# Designing a minibinder against a Corynebacterium DUF4926 protein

The target is a DUF4926 domain-containing protein from Corynebacterium, or possibly one domain of it.

Target sequence: MPFNLFQTVRLTTDIPADESIDPPEPALSAGTTGTVVDLLDGTAYLVEFADDQGRTIALPALTEDQITRA

Starting minibinder: QREQAEEAWESFSEEEKEEGIEILEELFEENPELKERFEEYAEMAKNGGDDFSSEEKAEMRQDLLRLFFKVASDHPLPGNDKKLIVLIILLAFQ

This is the structural model for those sequences.
Amino acid sequence: MPFNLFQTVRLTTDIPADESIDPPEPALSAGTTGTVVDLLDGTAYLVEFADDQGRTIALPALTEDQITRA
Amino acid sequence: QREQAEEAWESFSEEEKEEGIEILEELFEENPELKERFEEYAEMAKNGGDDFSSEEKAEMRQDLLRLFFKVASDHPLPGNDKKLIVLIILLAFQ
Repeated sequence: MPFNLFQTVRLTTDIPADESIDPPEPALSAGTTGTVVDLLDGTAYLVEFADDQGRTIALPALTEDQITRA
Repeated sequence: QREQAEEAWESFSEEEKEEGIEILEELFEENPELKERFEEYAEMAKNGGDDFSSEEKAEMRQDLLRLFFKVASDHPLPGNDKKLIVLIILLAFQ
């Protein structure tokens, strides 16, 4: 398992906005840091991205190759 | 994941755990959809937990996490409190 629960990770690629969900999630740039909050089935990770105030911006499911150690 | 979640939970002091639980209770009062969903899934797990596959439990867990983080998009929370609430959800549905 290359990433652990609550590990800080960094995007390796841009993630497009997702306006299909409520609330809509903005696009995220490569290099943005987030926190692993669920170790899915080992092929994906649920990652929380938050603003400076602690509000959650996005909660994408990301594959191992979309994140790296921060 | 259970072992990592248990280890993380044990790393918090009893005072920190109590604060996290109190904040979750306040969120339940302010966000009844979150409370109802959590209680529904907890009741299902209690009454038929052995009948649910690990994938079904993961879906319940992820549904609750998404609803919680939707609440957290409008409600700034300190990082430790956010982690404790995530841990409560993860440990309830392993």

All structures and outcomes here are computed predictions, and none has been checked by experiment.

## Trial 1: K70R

Is K70R predicted to bind worse than the starting design, our baseline? No, they are comparable. The binder's K70, in helix 4, forms a salt bridge with target D22 and rests against P23. Arginine keeps the charge and the P23 contact, but hydrogen-bonds to the D22 backbone instead. Either long, basic side chain seems to suit this spot, and K70 stays.

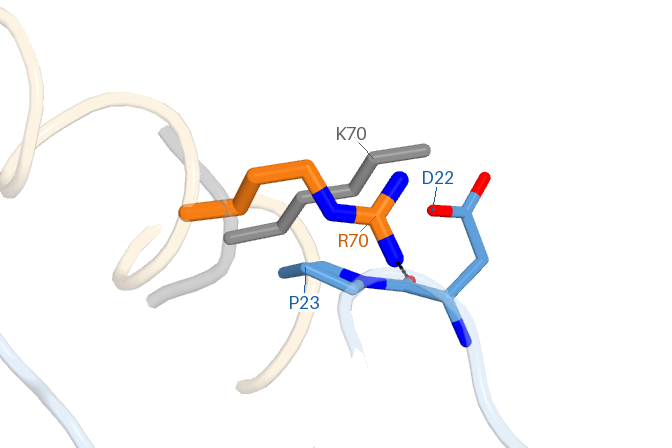
K70R beside target D22 and P23, with the old side chain gray, the new one orange and target residues blue. Each close-up shows one of several predicted models, with close polar atoms joined by dashes; the text counts only contacts that most of the models share.

## Trial 2: Q1W

What affinity change is expected from Q1W? A decrease. At the binder's N-terminus, glutamine lies against target D38 and L39, hydrogen-bonding to D38 and the L39 backbone. Tryptophan keeps only the packing against L39. The bulky ring may fit poorly here, and the baseline stands.

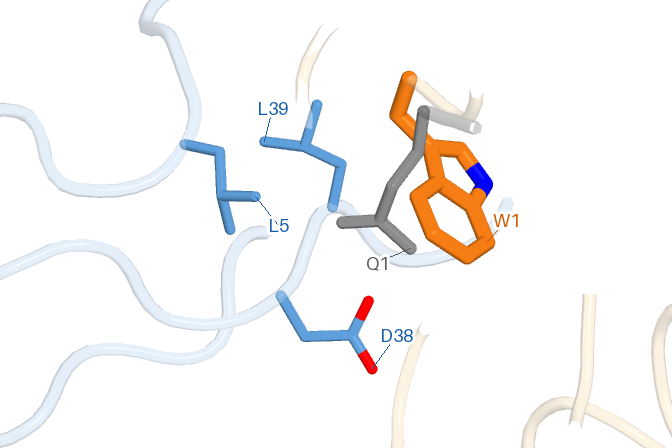
Q1W with target L5, D38 and L39.

## Trial 3: Q62W/R66M/F69L

Does Q62W/R66M/F69L improve on the baseline? No, predicted binding declines. All three mutations lie in binder helix 4. W62 leaves target L40 for L46, A61 and a hydrogen bond to the L59 backbone. M66 touches target L59 but cannot make arginine's hydrogen bond to its backbone, while the smaller L69 misses target V37. The binder's L65 also loses its contacts. This greasier face is rejected, though we cannot blame any single mutation.

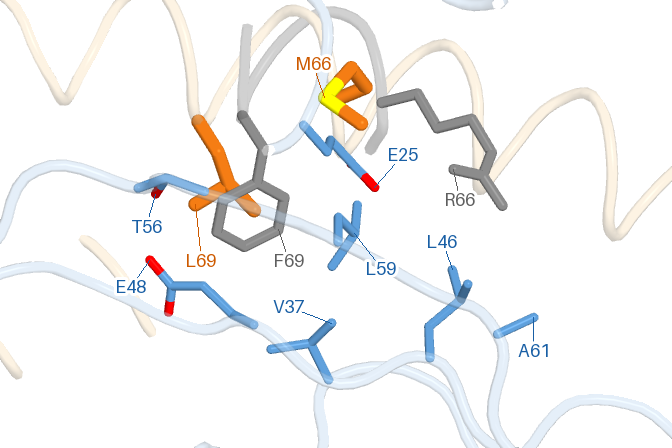
F69L and R66M amid target residues including V37, E48, T56 and L59.

## Trial 4: L65A

Is L65A bad news for binding? Yes, predicted binding suffers. Leucine in binder helix 4 packs against target D38 and L46, whereas alanine only grazes L46 and L59. The binder's F69 also loses target V37, and its E55 comes close to the like-charged target D41. Trimming the leucine probably leaves this patch underfilled, so we keep L65.

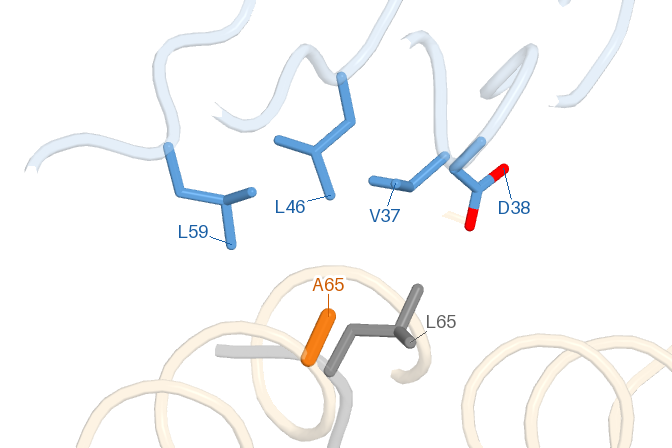
L65A with target V37, D38, L46 and L59.

## Trial 5: Q1S

Should we expect Q1S to bind more tightly or more loosely than the baseline? More tightly. Serine gives up glutamine's hydrogen bonds and merely brushes target L39, so its own contacts do not explain the gain. Elsewhere, binder Q4 reaches target L39, R66 pairs with target E25, and S73 bonds to the target's T56 backbone, although K70 loses its salt bridge. Perhaps a small first residue lets the binder settle better, which would also fit the tryptophan result. Q1S enters the baseline.

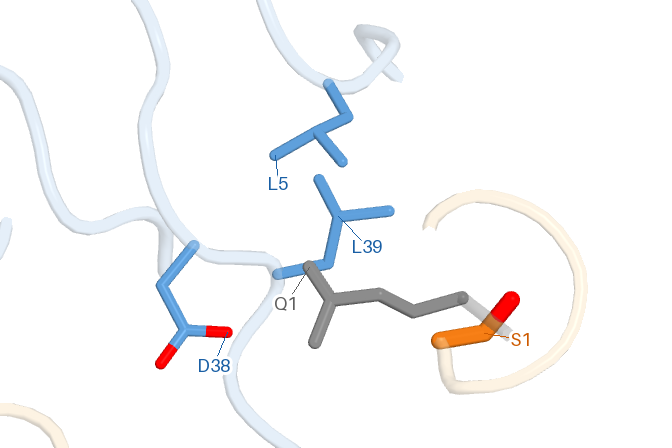
Q1S with target L5, D38 and L39.

## Trial 6: L65F

Is L65F a weaker binder than the baseline? Yes, it is predicted to be weaker. The binder's L65 now touches only target L46, and phenylalanine adds D38. Binder Q62 and R66 gain contacts too, so the contacts alone do not account for the decline. Since alanine also does worse, leucine's intermediate size and branched shape may be the better fit. It stays.

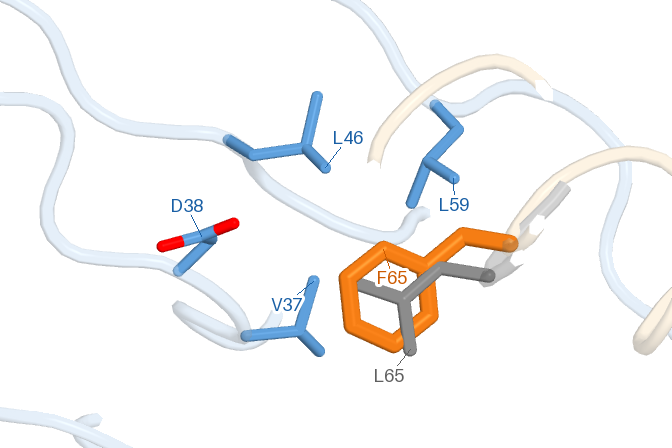
L65F with target V37, D38, L46 and L59.

## Trial 7: A5P/K83S/L90H

What does A5P/K83S/L90H do to the expected affinity? Nothing to speak of. In binder helix 1, proline skims target L5 just as alanine does. In helix 5, S83 still touches target F6, while H90 keeps leucine's contacts with target L5 and D38 and adds a hydrogen bond to the V37 backbone. Binder Q4, meanwhile, loses its bonds to target N4 and L5. Gains and losses may cancel, and the baseline is unchanged.

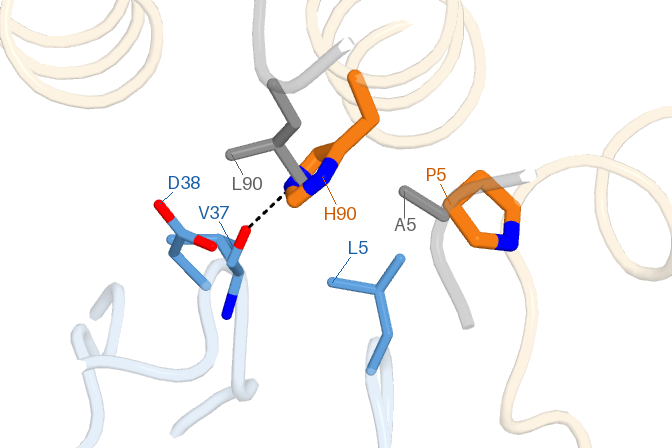
L90H and A5P with target L5, V37 and D38.

## Trial 8: K82R

Compared with the baseline, does K82R improve binding? Yes, predicted binding improves. Lysine in binder helix 5 forms a salt bridge with target E48. Arginine keeps it and adds a hydrogen bond to target T56, plausibly because its broad guanidinium group can serve both partners. Binder Q62 also bonds to the target's L59 backbone and R66 settles against target I21 and L59, while L65 slips off target L46. We carry K82R forward.

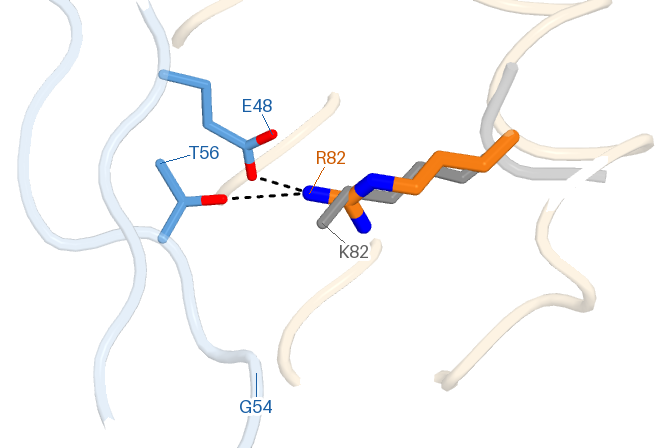
K82R with target E48, G54 and T56.

## Trial 9: S54P

Does S54P spell trouble for binding? No, the prediction is neutral. Serine, early in binder helix 4, hydrogen-bonds to target D41. Proline has no donor to offer and makes only a glancing contact. That bond seems to contribute little, but removing it gains nothing, so S54 remains.

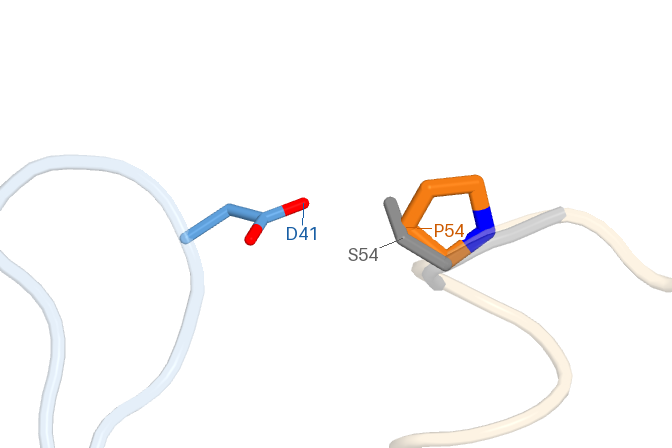
S54P beside target D41.

## Trial 10: F69Y

Would F69Y hold the target more tightly or more loosely than the baseline? More loosely, according to the prediction. Phenylalanine in binder helix 4 lies against target V37, E48, T56 and L59. Tyrosine loses V37 and gains no hydrogen bond for its hydroxyl. A polar group is costly to bury without a partner, which may explain the decline. We keep F69.

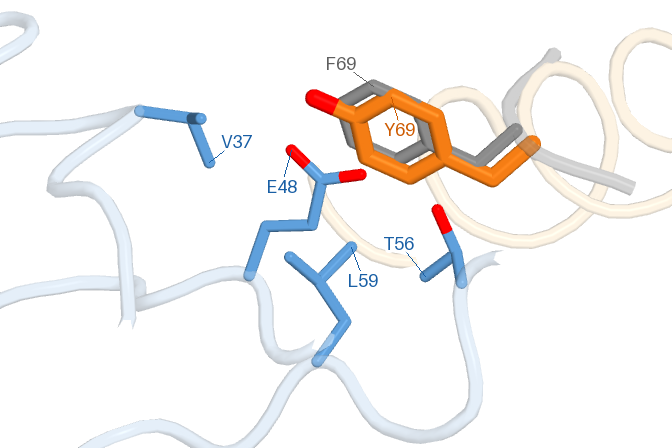
F69Y with target V37, E48, T56 and L59.

## Trial 11: S1E/R66I/L87Y

Is S1E/R66I/L87Y worse at binding than the baseline? Yes, it is predicted to be far worse. No reliable bound arrangement emerges, so we can reason only from the old contacts. Isoleucine cannot reproduce binder R66's salt bridge to target E25 or its hydrogen bond to the L59 backbone. Glutamate at the N-terminus may repel target D38, and tyrosine may crowd target F6, where binder L87 packs. Any of these could contribute, and none is kept.

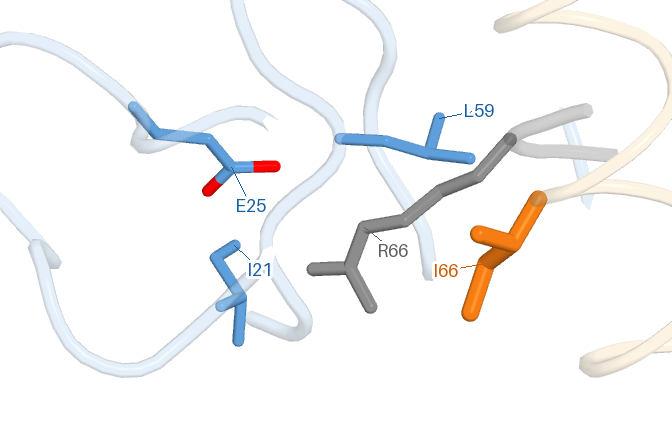
R66I with target I21, E25 and L59.

## Trial 12: Q4S/S73E/V86I

What change in affinity should we expect from Q4S/S73E/V86I? An increase. In binder helix 1, S4 gives up glutamine's hydrogen bonds to target N4 and L5. In helix 4, E73 lies against target R55 as serine does, bringing a complementary charge but no salt bridge. In helix 5, the larger I86 keeps target F6 and also reaches V37. Binder R82 loses its bond to target T56.

Fuller hydrophobic packing and better charge matching are both plausible reasons, but the trial cannot separate them. All three mutations join the baseline.

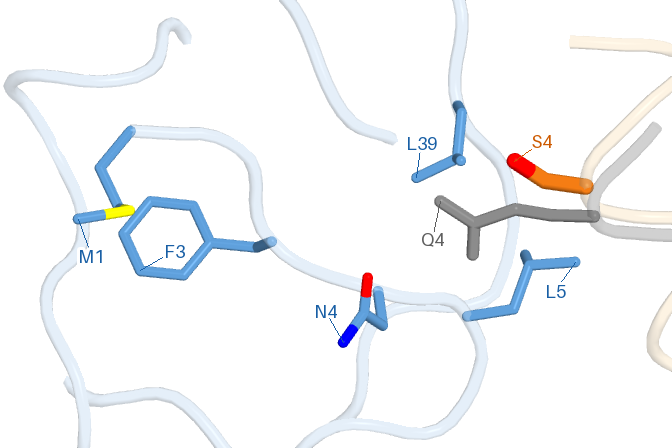
Q4S with target residues including N4, L5 and L39.

## Trial 13: Q62R

Has binding improved with Q62R? No, it is predicted to be on a par with the baseline. Glutamine in binder helix 4 touches target L46 and hydrogen-bonds to the L59 backbone. Arginine does both and also leans on L59, but binder R66 loses its hold on target I21 and L59. The two arginines may compete for the same stretch of target. Q62 stays.

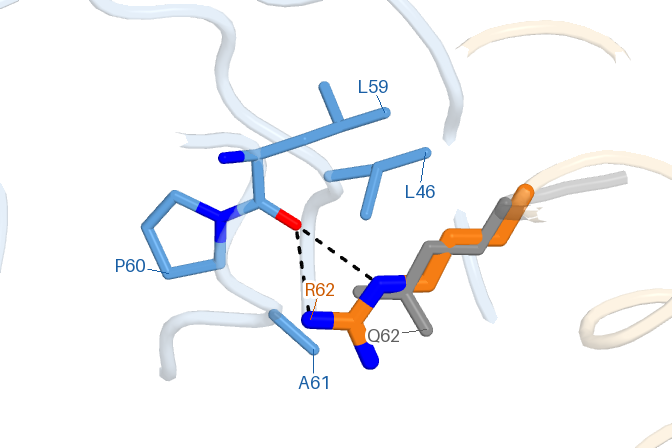
Q62R with target L46, L59, P60 and A61.

## Trial 14: E15G

Is E15G bad news for the interaction? No, it is expected to make little difference. This position in binder helix 2 has no lasting contact with the target as either glutamate or glycine. Glycine generally destabilizes helices, but no cost shows here. The baseline keeps E15.

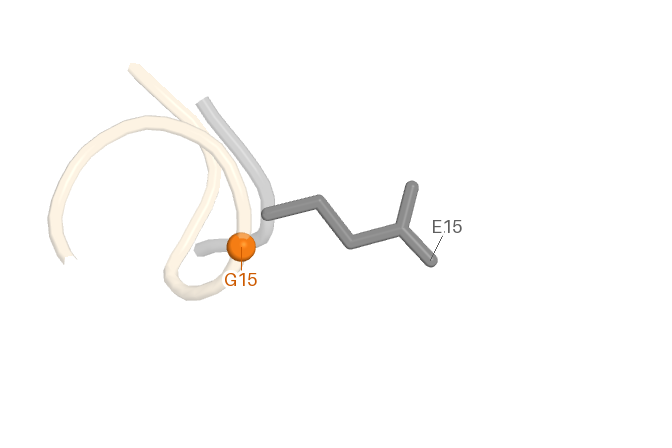
E15G, with no target residue close enough to be drawn.

## Trial 15: S4K/A8V/Q62R

Is S4K/A8V/Q62R predicted to bind more tightly or more loosely than the baseline? Neither; it binds about as well. In binder helix 1, K4 and V8 turn light touches into packing against target L39 and F6, respectively. R62 again adds target L59 while binder R66 loses I21 and L59. Since Q62R alone is neutral, the extra bulk on helix 1 appears to add little. None of these mutations is adopted.

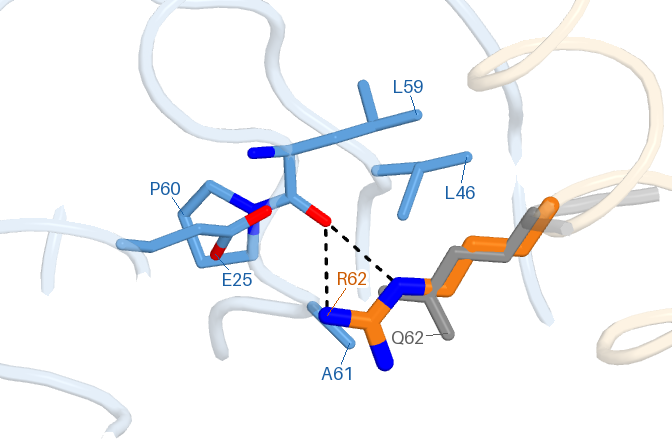
Q62R with target E25, L46, L59, P60 and A61.

## Trial 16: D50G/Q62R/D81N

Does D50G/Q62R/D81N bind worse than the baseline? No, the predictions are comparable. Binder positions 50, in a loop, and 81, in helix 5, make no steady contact before or after, and R62 repeats its trade with R66 at target L59. Removing these acidic side chains seems to matter little, even against an acidic target. The baseline holds.

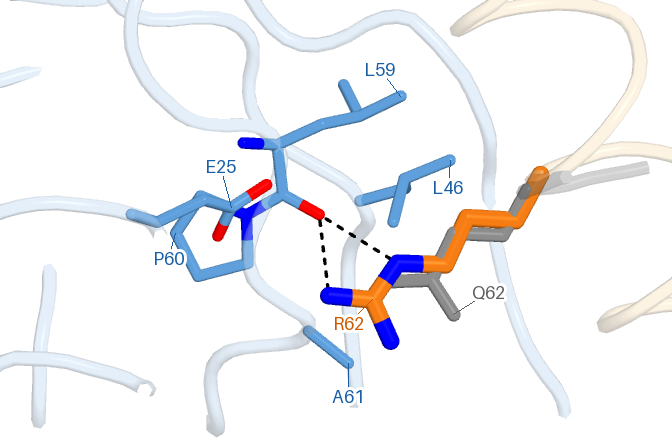
Q62R near target E25, L46, L59, P60 and A61.

## Trial 17: E10N/E59Q/Q62K

What is the expected effect of E10N/E59Q/Q62K on affinity? Next to none. Binder positions 10 and 59, in helices 1 and 4, stay out of regular contact. K62 behaves much like arginine, keeping target L46 and the L59 backbone bond while adding packing on L59. Binder R66 loses that backbone bond and target I21, and target V37 passes from binder I86 to F69. The contacts seem simply to be redistributed, and we keep the baseline.

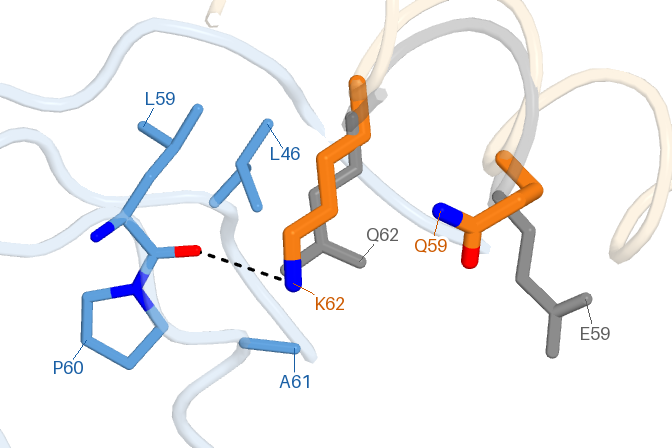
Q62K and E59Q with target L46, L59, P60 and A61.

## Trial 18: K83Q

Does K83Q improve binding over the baseline? No, predicted binding stays level. Lysine and glutamine in binder helix 5 both rest against target F6. Serine also does so in trial 7, which suggests that this contact needs neither length nor charge. K83 stays.

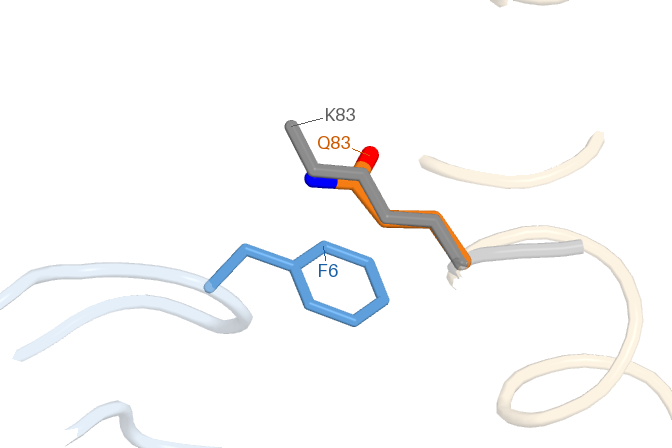
K83Q beside target F6.

## What this target wants from a binder

The best design is the baseline from trial 12, carrying Q1S/Q4S/S73E/K82R/V86I. It is predicted to bind far better than the start, with a confidently modelled interface.

Final sequence: SRESAEEAWESFSEEEKEEGIEILEELFEENPELKERFEEYAEMAKNGGDDFSSEEKAEMRQDLLRLFFKVAEDHPLPGNDRKLIILIILLAFQ

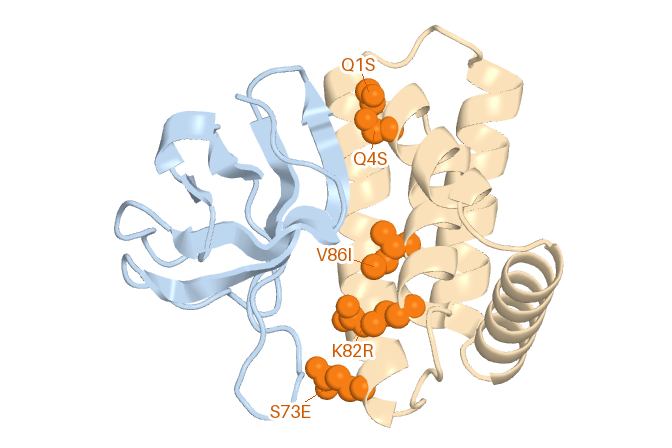
The whole final complex, with the target pale blue, the binder pale orange and side chains that differ from the start as orange spheres.

The predictions favor an interface carried by binder helices 4 and 5, with well-fitted hydrophobic side chains. F69 sits against target E48, T56 and L59, while I86, L87 and L90 together cover target L5, F6 and V37. Leucine is preferred at binder position 65, even though it makes no firm contact in the final model.

Around this packing, the predictions favor basic residues facing the target's acids: binder R61 with D38, R66 with E25, and R82 with E48, where arginine outperforms lysine. Binder position 62 accepts glutamine, arginine or lysine, each long enough to touch target L46 and donate a hydrogen bond to the L59 backbone. Position 1 does best with a small serine, whose backbone finally bonds to that of target L39. S4, E73 and I86 are supported only as a group, while positions 54, 70 and 83 appear tolerant.

The predictions argue against tryptophan at binder position 1, alanine or phenylalanine at 65, and tyrosine at 69. Both combinations that replace R66 with a hydrophobic residue also fare worse, though neither isolates that mutation. Extra contacts alone do not ensure better predicted binding, and the mutations tried away from the interface bring no evident gain.